The target was the flagellar rod protein FlaI from Vibrio sp. 10N.286.49.B3.

Target sequence: MDELNQLRDLDHQLMTKLHQSEINSEEISVLVDTREQRLNSILSKLAQDPSLKSCPQWHEAVVRTKTLLELMESETQRAGQALVKYRHGNKSVQQYKKFL

Starting antibody Fv (chains H: and L:, each numbered sequentially): VH: EVQLLESGPELVRLGASVKVSCKASGYTFTDGSIYWVKQSHGKSLEWIGYINVGKGYISYNQKFKGKATLTVDKSSSTAFMHLNSLTSEDSAVYYCARKLYDSDSGEEDFYWGQGTSVTVSS VL: DIVMTQAAPSVPVTPGESVSISCRSSKSFSISLGLTLLYWFLQRPGQSPQLLIYRNSNRASGVPDRFSGSGSGTAFTLRISKVEAEDVGVYYCMQDLLDPDTFGGGTKLDVK

Predicted structure:
């Protein structure tokens, strides 16, 4: 529960950064890494106790994740090389592929 | 090594009941849930429900409410599924399963029992 | 419930060739961005299912790299390159995003 609220807050930070006129690829990479760590913890708890899928915060996270992906895809086209470098160079290629 | 060992095949009459067991080993039984899956002949897999062993929380797929009852015996590390009022539609192979998620690596796995064949005779 | 559809009930293949198995979901929202909770299982004849792919594109432990998953939105694909005889069986997709978890109808890989 608390982790879903932390994910929400982190996702709002990520959306804010992606809306800035100049995107800092290092800041995005840090937020994405933190998001993956948070999500891994949440998914581990869901595997142990699937009743968490019934809470409203889970449904909100599902909807918000779709919105965030659409924003990242839109900003990737606009931001060019900075986000291409993020895809291939800052963190695990696997982490990036999970979001696309 | 995680293992789920199910009880043997059952031949039962219409209207009777059956209880399938699933004995777990190789992990702490109270850590996580046991899932139950139905596979009818010529049909796909369907989730019946799950039971969180440590917390005792039970969730059923709406389709199986009233048909299936899930329980555990922590002292024997065994999960049970009871099916009542059997019809020919209940003839199937029934699996228990356990999902693993490594929070550090993000690696997942699924462990399945060998399946229990239940045949409902008219 | 999310309905998972595997349109092909079987796919013939010759050993050494590549094959793709398709799966579509019924809901309009995408399974995406760390929440692509789409799974592929293989059930060989007479055996329990085994996990091949978790979260769309990750191979489970011990699964050869000739198996790969991809897709987004409502359309997903399992690709098997250089099919081997032991790859015979029924392949199921499954979603674990919303209760109840649901499986596709299965696609039998008919080797030869």
């Amino acid at each position: 529960m608390d982790e879903l609220n932390q994910l929400r807050d982190l996702d709002h930070q990520l959306m804010t950064k992606l809306h800035q006129s100049e995107i800092n690829s290092e800041e995005i990479s840090v937020l994405v890494d933190t998001r993956e760590q948070r999500l891994n913890s949440i998914l581990s708890k869901l595997a142990q106790d699937p009743s968490l899928k019934s809470c409203p915060q889970w449904h909100e996270a599902v909807v918000r994740t779709k919105t965030l992906l659409e924003l990242m895809e839109s900003e990737t086209q606009r931001a060019g090389q900075a986000l291409v470098k993020y895809r291939h160079g800052n963190k695990s290629v696997q982490q990036y592929k999970k979001f696309l | 090594e995680v293992q789920l060992l199910e009880s043997g095949p059952e031949l039962v009459r219409l209207g009777a009941s059956v209880k399938v067991s699933c004995k777990a080993s190789g992990y702490t039984f109270t850590d996580g849930s046991i899932y139950w899956v139905k596979q009818s002949h010529g049909k796909s897999l369907e989730w019946i429900g799950y039971i969180n062993v440590g917390k005792g929380y039970i969730s059923y797929n709406q389709k199986f409410k009233g048909k299936a009852t899930l329980t555990v015996d922590k002292s024997s590390s065994t999960a049970f599924m009871h099916l009542n009022s059997l019809t020919s539609e209940d003839s199937a192979v029934y699996y228990c399963a356990r999902k693993l998620y490594d929070s550090d690596s993000g690696e997942e796995d699924f462990y399945w029992g060998q399946g229990t064949s239940v045949t409902v005779s008219s | 419930d999310i309905v998972m559809t595997q349109a092909a009930p079987s796919v013939p293949v010759t050993p050494g060739e590549s094959v793709s198995i398709s799966c579509r979901s019924s809901k309009s929202f995408s399974i995406s961005l760390g929440l692509t909770l789409l799974y592929w299982f293989l059930q060989r004849p007479g055996q329990s299912p085994q996990l091949l792919i978790y979260r769309n594109s990750n191979r489970a432990s011990g699964v050869p790299d000739r198996f790969s998953g991809s897709g987004s939105g409502t359309a997903f694909t399992l690709r098997i390159s250089k099919v081997e005889a032991e790859d015979v069986g029924v392949y199921y997709c499954m979603q674990d995003l919303l209760d109840p978890d649901t499986f596709g109808g299965g696609t039998k890989l008919d080797v030869k």

All structures and binding outcomes here were computed, and none was measured in an experiment.

## Mutant 1: L:L33I/L:L98I

L:L33 lay against target R35, T65, L68, L69 and M72, its backbone hydrogen-bonded to R35, while L:L98 only grazed target H59. In the L:L33I/L:L98I mutant, predicted recognition was about equal to that of the starting design, which remained the baseline. L:I33 merely brushed target R35, M72 and Y86, and L:I98 still grazed H59. The contacts did not explain why the lost packing cost so little.

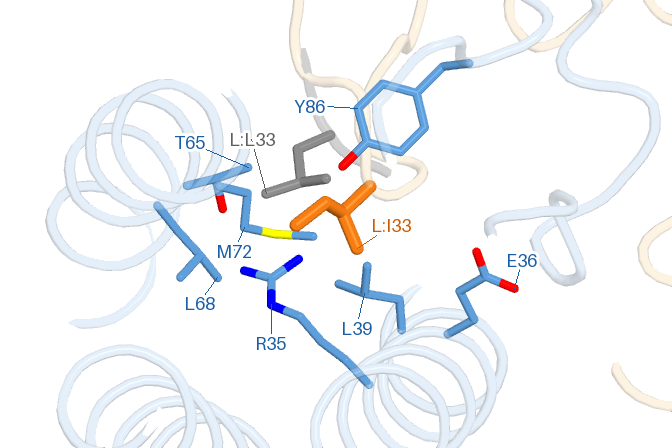
L:L33I near target R35, M72 and Y86, with the old side chain gray, the new one orange and target residues blue. These views use one predicted model apiece and draw its polar contacts as dashes; the discussion ignores those that don't recur across predictions.

## Mutant 2: L:L37R

L:L37 rested on target L43 and W58. The takeaway for L:L37R was that predicted binding deteriorated. The mutant could not be placed reliably, but a charged arginine probably suited this hydrophobic patch poorly.

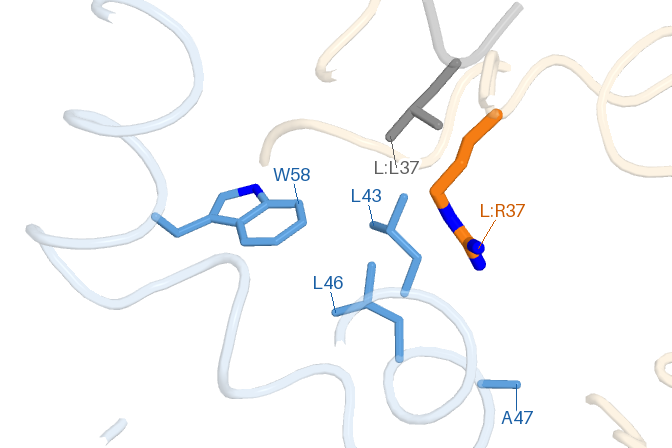
L:L37R near target L43, L46, A47 and W58.

## Mutant 3: L:F29R/L:L33H

L:F29 made no consistent target contact, whereas L:L33 occupied the patch around target L69 and M72. With L:F29R/L:L33H applied, modelled binding was reduced. No dependable pose emerged. Histidine may have been too polar for the patch, or arginine may have unsettled the loop.

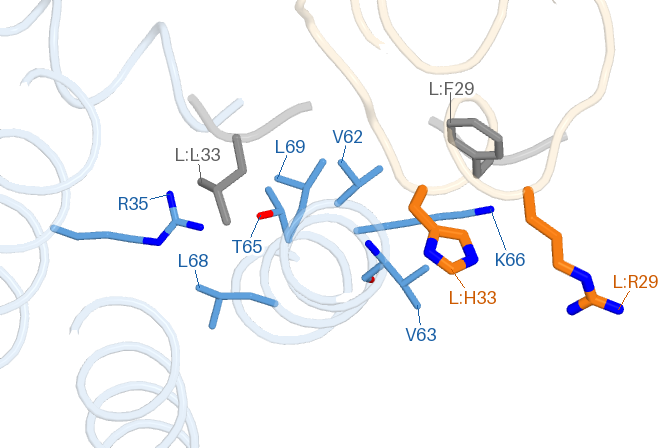
L:F29R/L:L33H laid onto the earlier design's pose, near target R35, T65, L68 and L69.

## Mutant 4: L:S28Q/L:L97Y

L:S28 skimmed target K66, and L:L97 touched target V62 while its backbone hydrogen-bonded to W58. For L:S28Q/L:L97Y, the interface was predicted to bind worse. Its geometry was uncertain. The larger tyrosine may have crowded the site, but neither swap was tested alone.

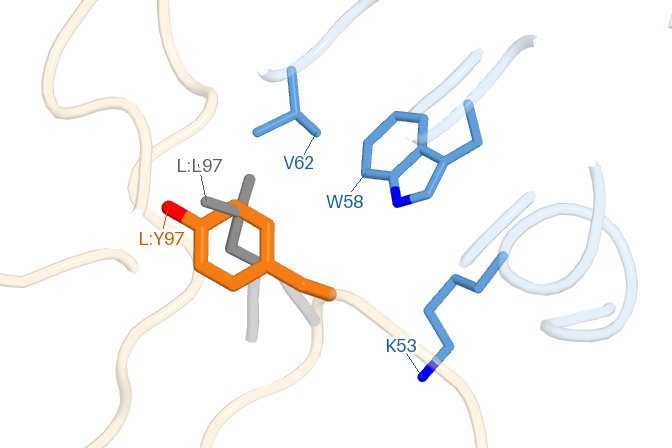
L:L97Y near target K53, W58 and V62.

## Mutant 5: H:Y57K/H:G106H

H:Y57 leaned on target S51, and H:G106 had no lasting target contact. In the H:Y57K/H:G106H mutant, predicted recognition improved, making it the new baseline. H:K57 formed a salt bridge with target D49, and H:H106 packed against target N40. Elsewhere, L:S32 gained a hydrogen bond to target E36. Both the charge pairing and the added packing could have helped, and this mutant did not separate them.

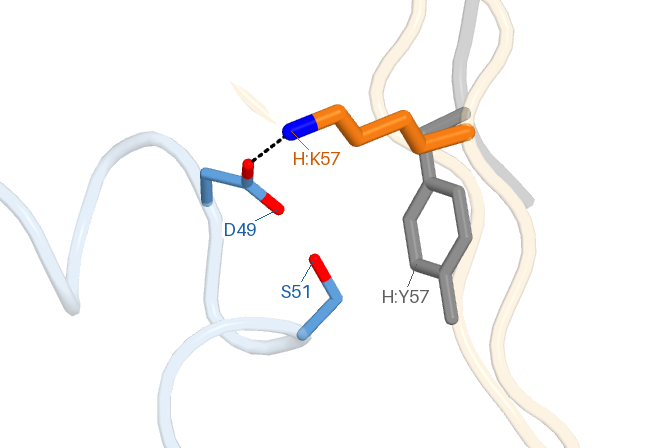
H:Y57K near target D49 and S51.

## Mutant 6: L:L35M

In this baseline, L:L35 lightly touched target E36, N40 and L43. The takeaway for L:L35M was that computed binding improved, and the swap was kept. Methionine made the same faint contacts, while H:Y101 lost its packing against target A47, so the contacts left the gain unexplained.

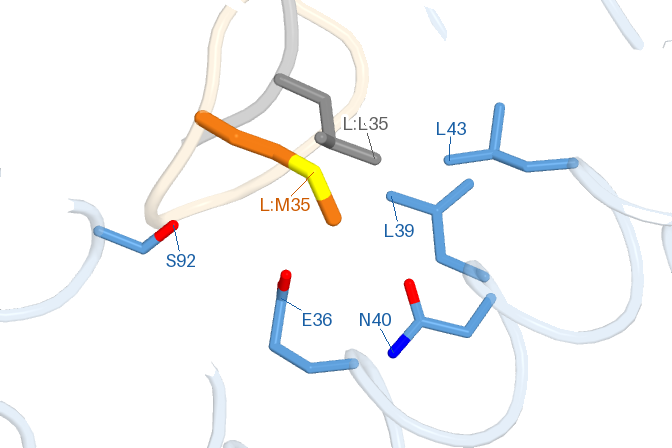
L:L35M near target E36, L39, N40 and L43.

## Mutant 7: L:L33P

L:L33 now sat against target V32, R35, L68, L69 and M72. With L:L33P applied, predicted binding was enhanced, and proline joined the baseline. It retained only the packing against L69 and M72. Nearby, L:M35 gained target L39, and L:I31 moved from target W58, A61 and V62 to L43. Because proline restricts the backbone, it may have favored a better-fitting loop shape that isoleucine had not.

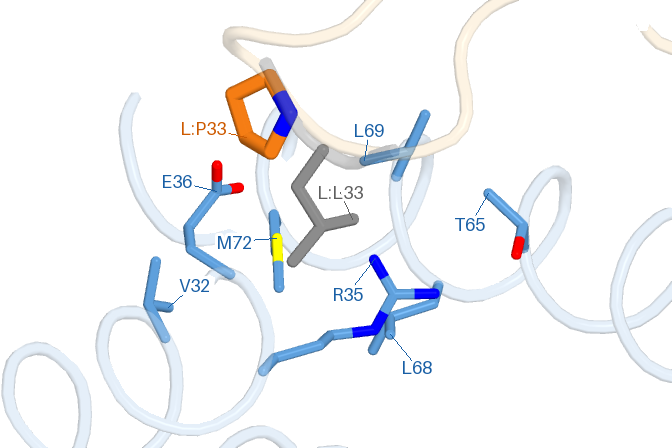
L:L33P near target R35, L68, L69 and M72.

## Mutant 8: H:N52V

H:N52 hydrogen-bonded to the backbone of target Q48. For H:N52V, the interface was predicted to bind about the same, and the baseline stood. Valine packed against target D49, but the original bond disappeared, as did those from H:G32 to target Q48 and H:Y50 to target P50. The new packing perhaps offset these losses.

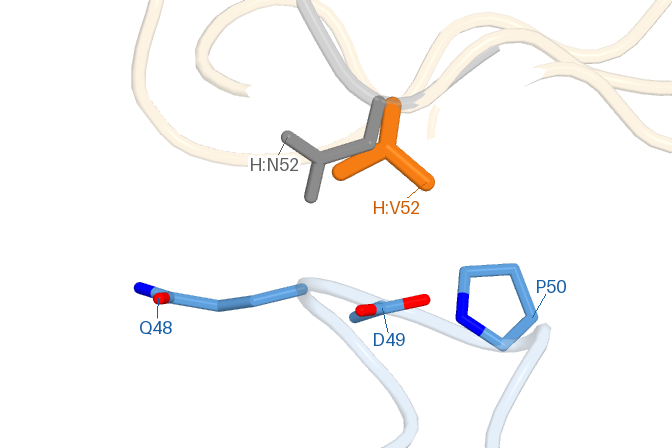
H:N52V near target Q48, D49 and P50.

## Mutant 9: H:Y101F

H:Y101 covered target N40, L43 and S44 and hydrogen-bonded to N40's side chain and backbone. In the H:Y101F mutant, computed recognition roughly matched the baseline, so tyrosine stayed. Phenylalanine kept the packing without those bonds, while H:H106 gained one to N40. The ring seemed to matter more than its hydroxyl.

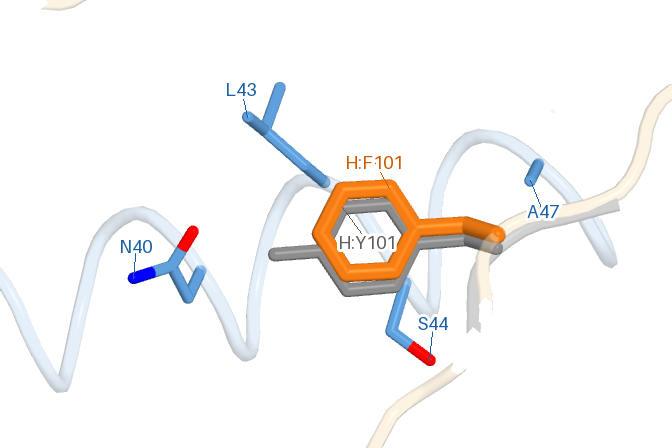
H:Y101F near target N40, L43, S44 and A47.

## Mutant 10: H:Y101F/L:D96S

H:Y101 engaged target N40, L43 and S44, and L:D96 formed a salt bridge with target K53. The takeaway for H:Y101F/L:D96S was that modelled binding deteriorated. Phenylalanine behaved as before, and serine hydrogen-bonded to K53. Since H:Y101F alone had been neutral, the missing negative charge was the likely cause.

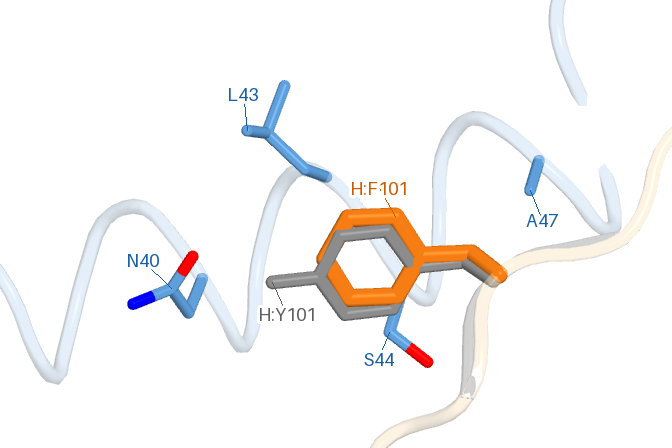
The H:Y101F swap of this pair, near target N40, L43 and S44.

## Mutant 11: H:K99L/H:Y101F

H:K99 touched target A47, one helical turn beyond the L43 and S44 that H:Y101 covered. With H:K99L/H:Y101F applied, predicted binding was reduced. Both replacements preserved their packing. Comparison with H:Y101F alone pointed to the lysine swap, although its target contacts offered no reason.

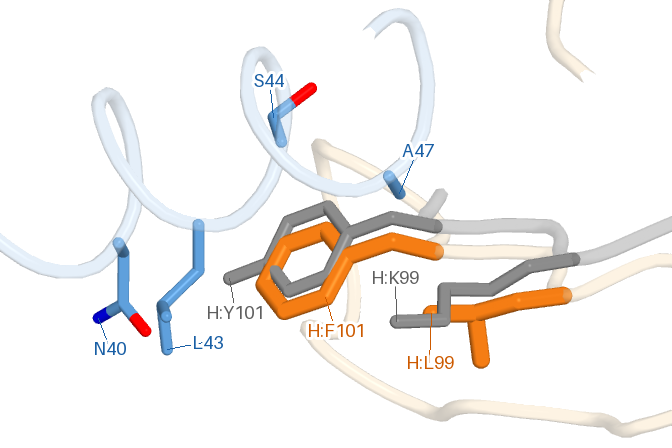
H:K99L/H:Y101F near target N40, L43, S44 and A47.

## Mutant 12: L:L37P

L:L37 packed against target L43. For L:L37P, the interface was predicted to bind far worse. Proline held no consistent target contact and may also have distorted the backbone. Together with the arginine result, this suggested a need for a hydrophobic side chain with enough reach.

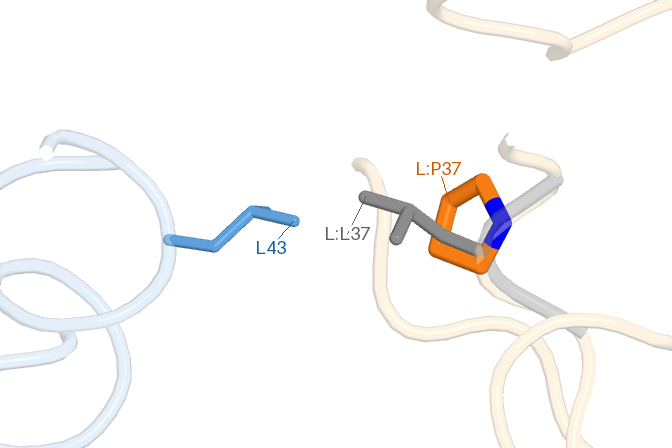
L:L37P near target L43.

## Mutant 13: L:R55K

L:R55 only brushed target L43. In the L:R55K mutant, predicted recognition was poorer than in the baseline. Lysine grazed target N40 and L43, and packing shifted elsewhere: H:Y101 traded target N40 for A47, H:K57 lost packing against target S51, and L:I31 gained target W58. With charge conserved, arginine's shape may have been what supported the neighboring loops.

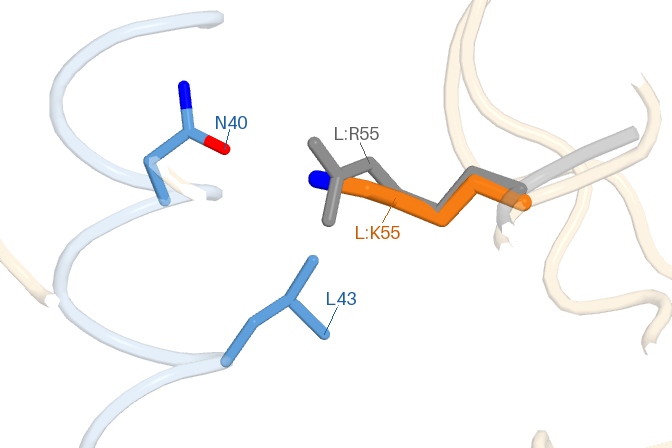
L:R55K near target N40 and L43.

## Mutant 14: L:L98D

L:L98 now rested on target V62. The takeaway for L:L98D was that computed binding deteriorated sharply. Aspartate left V62 and scarcely reached target K53, although L:I31 and L:L37 gained packing against target W58. A charge beside a hydrophobic surface was probably costly, consistent with the earlier tolerance of isoleucine here.

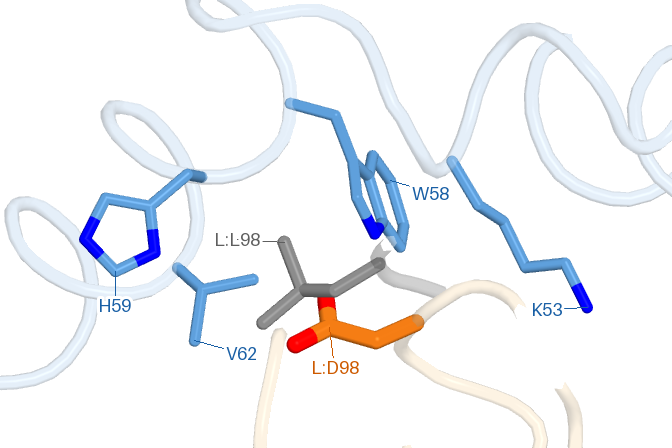
L:L98D near target K53, W58, H59 and V62.

## Mutant 15: H:H106G

H:H106 lay against target N40. With H:H106G restoring the original glycine, predicted binding was reduced. Glycine hardly reached N40, and a backbone hydrogen bond to target Q48 passed from H:G32 to H:S33. This reversal indicated that histidine contributed in its own right, probably through packing.

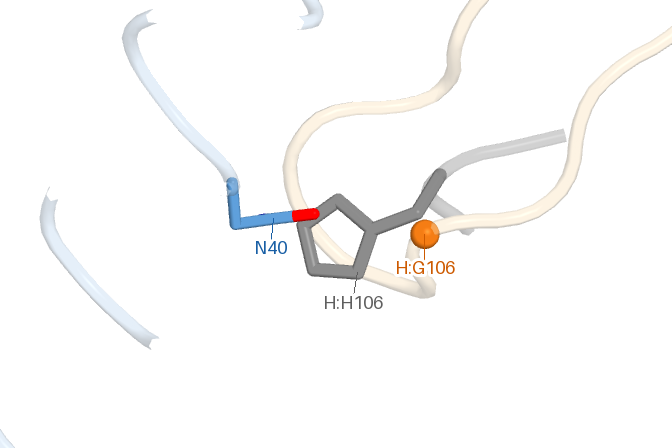
H:H106G near target N40.

## The final design

The best design carried H:Y57K/H:G106H/L:L33P/L:L35M and was predicted to bind far better than the start, with a confidently modelled interface.

Final sequence: VH: EVQLLESGPELVRLGASVKVSCKASGYTFTDGSIYWVKQSHGKSLEWIGYINVGKGKISYNQKFKGKATLTVDKSSSTAFMHLNSLTSEDSAVYYCARKLYDSDSHEEDFYWGQGTSVTVSS VL: DIVMTQAAPSVPVTPGESVSISCRSSKSFSISPGMTLLYWFLQRPGQSPQLLIYRNSNRASGVPDRFSGSGSGTAFTLRISKVEAEDVGVYYCMQDLLDPDTFGGGTKLDVK

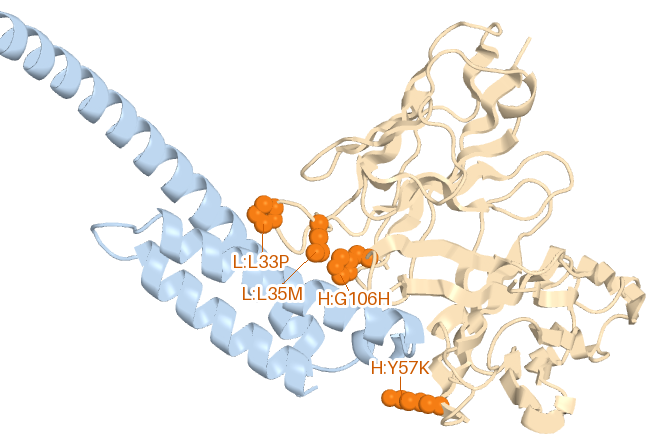
The final complex, with the target pale blue, the binder pale orange and side chains differing from the start as orange spheres.

## What FlaI wanted from a binder

On the light chain, the predictions favored hydrophobic residues against the target's helices: L:L37 on L43, L:L97 on W58 and V62, L:L98 on V62, L:M35 on E36 and L39, and a rigid L:P33 on L69 and M72. They also favored acidic partners for target K53, supplied by L:D96, L:D99 and L:D101, though only L:D96 was varied.

On the heavy chain, they favored an aromatic ring at H:101 and histidine at H:106 around target N40. H:K57 ended up hydrogen-bonded to target S51, but its contribution was never isolated. Polar residues held the target backbone at A47, Q48 and P50, although H:N52 could give way to valine.

The predictions argued most strongly against proline at L:37 and aspartate at L:98. They also disfavored arginine at L:37, lysine at L:55 and, by inference from paired swaps, removing the charge of L:D96 or H:K99.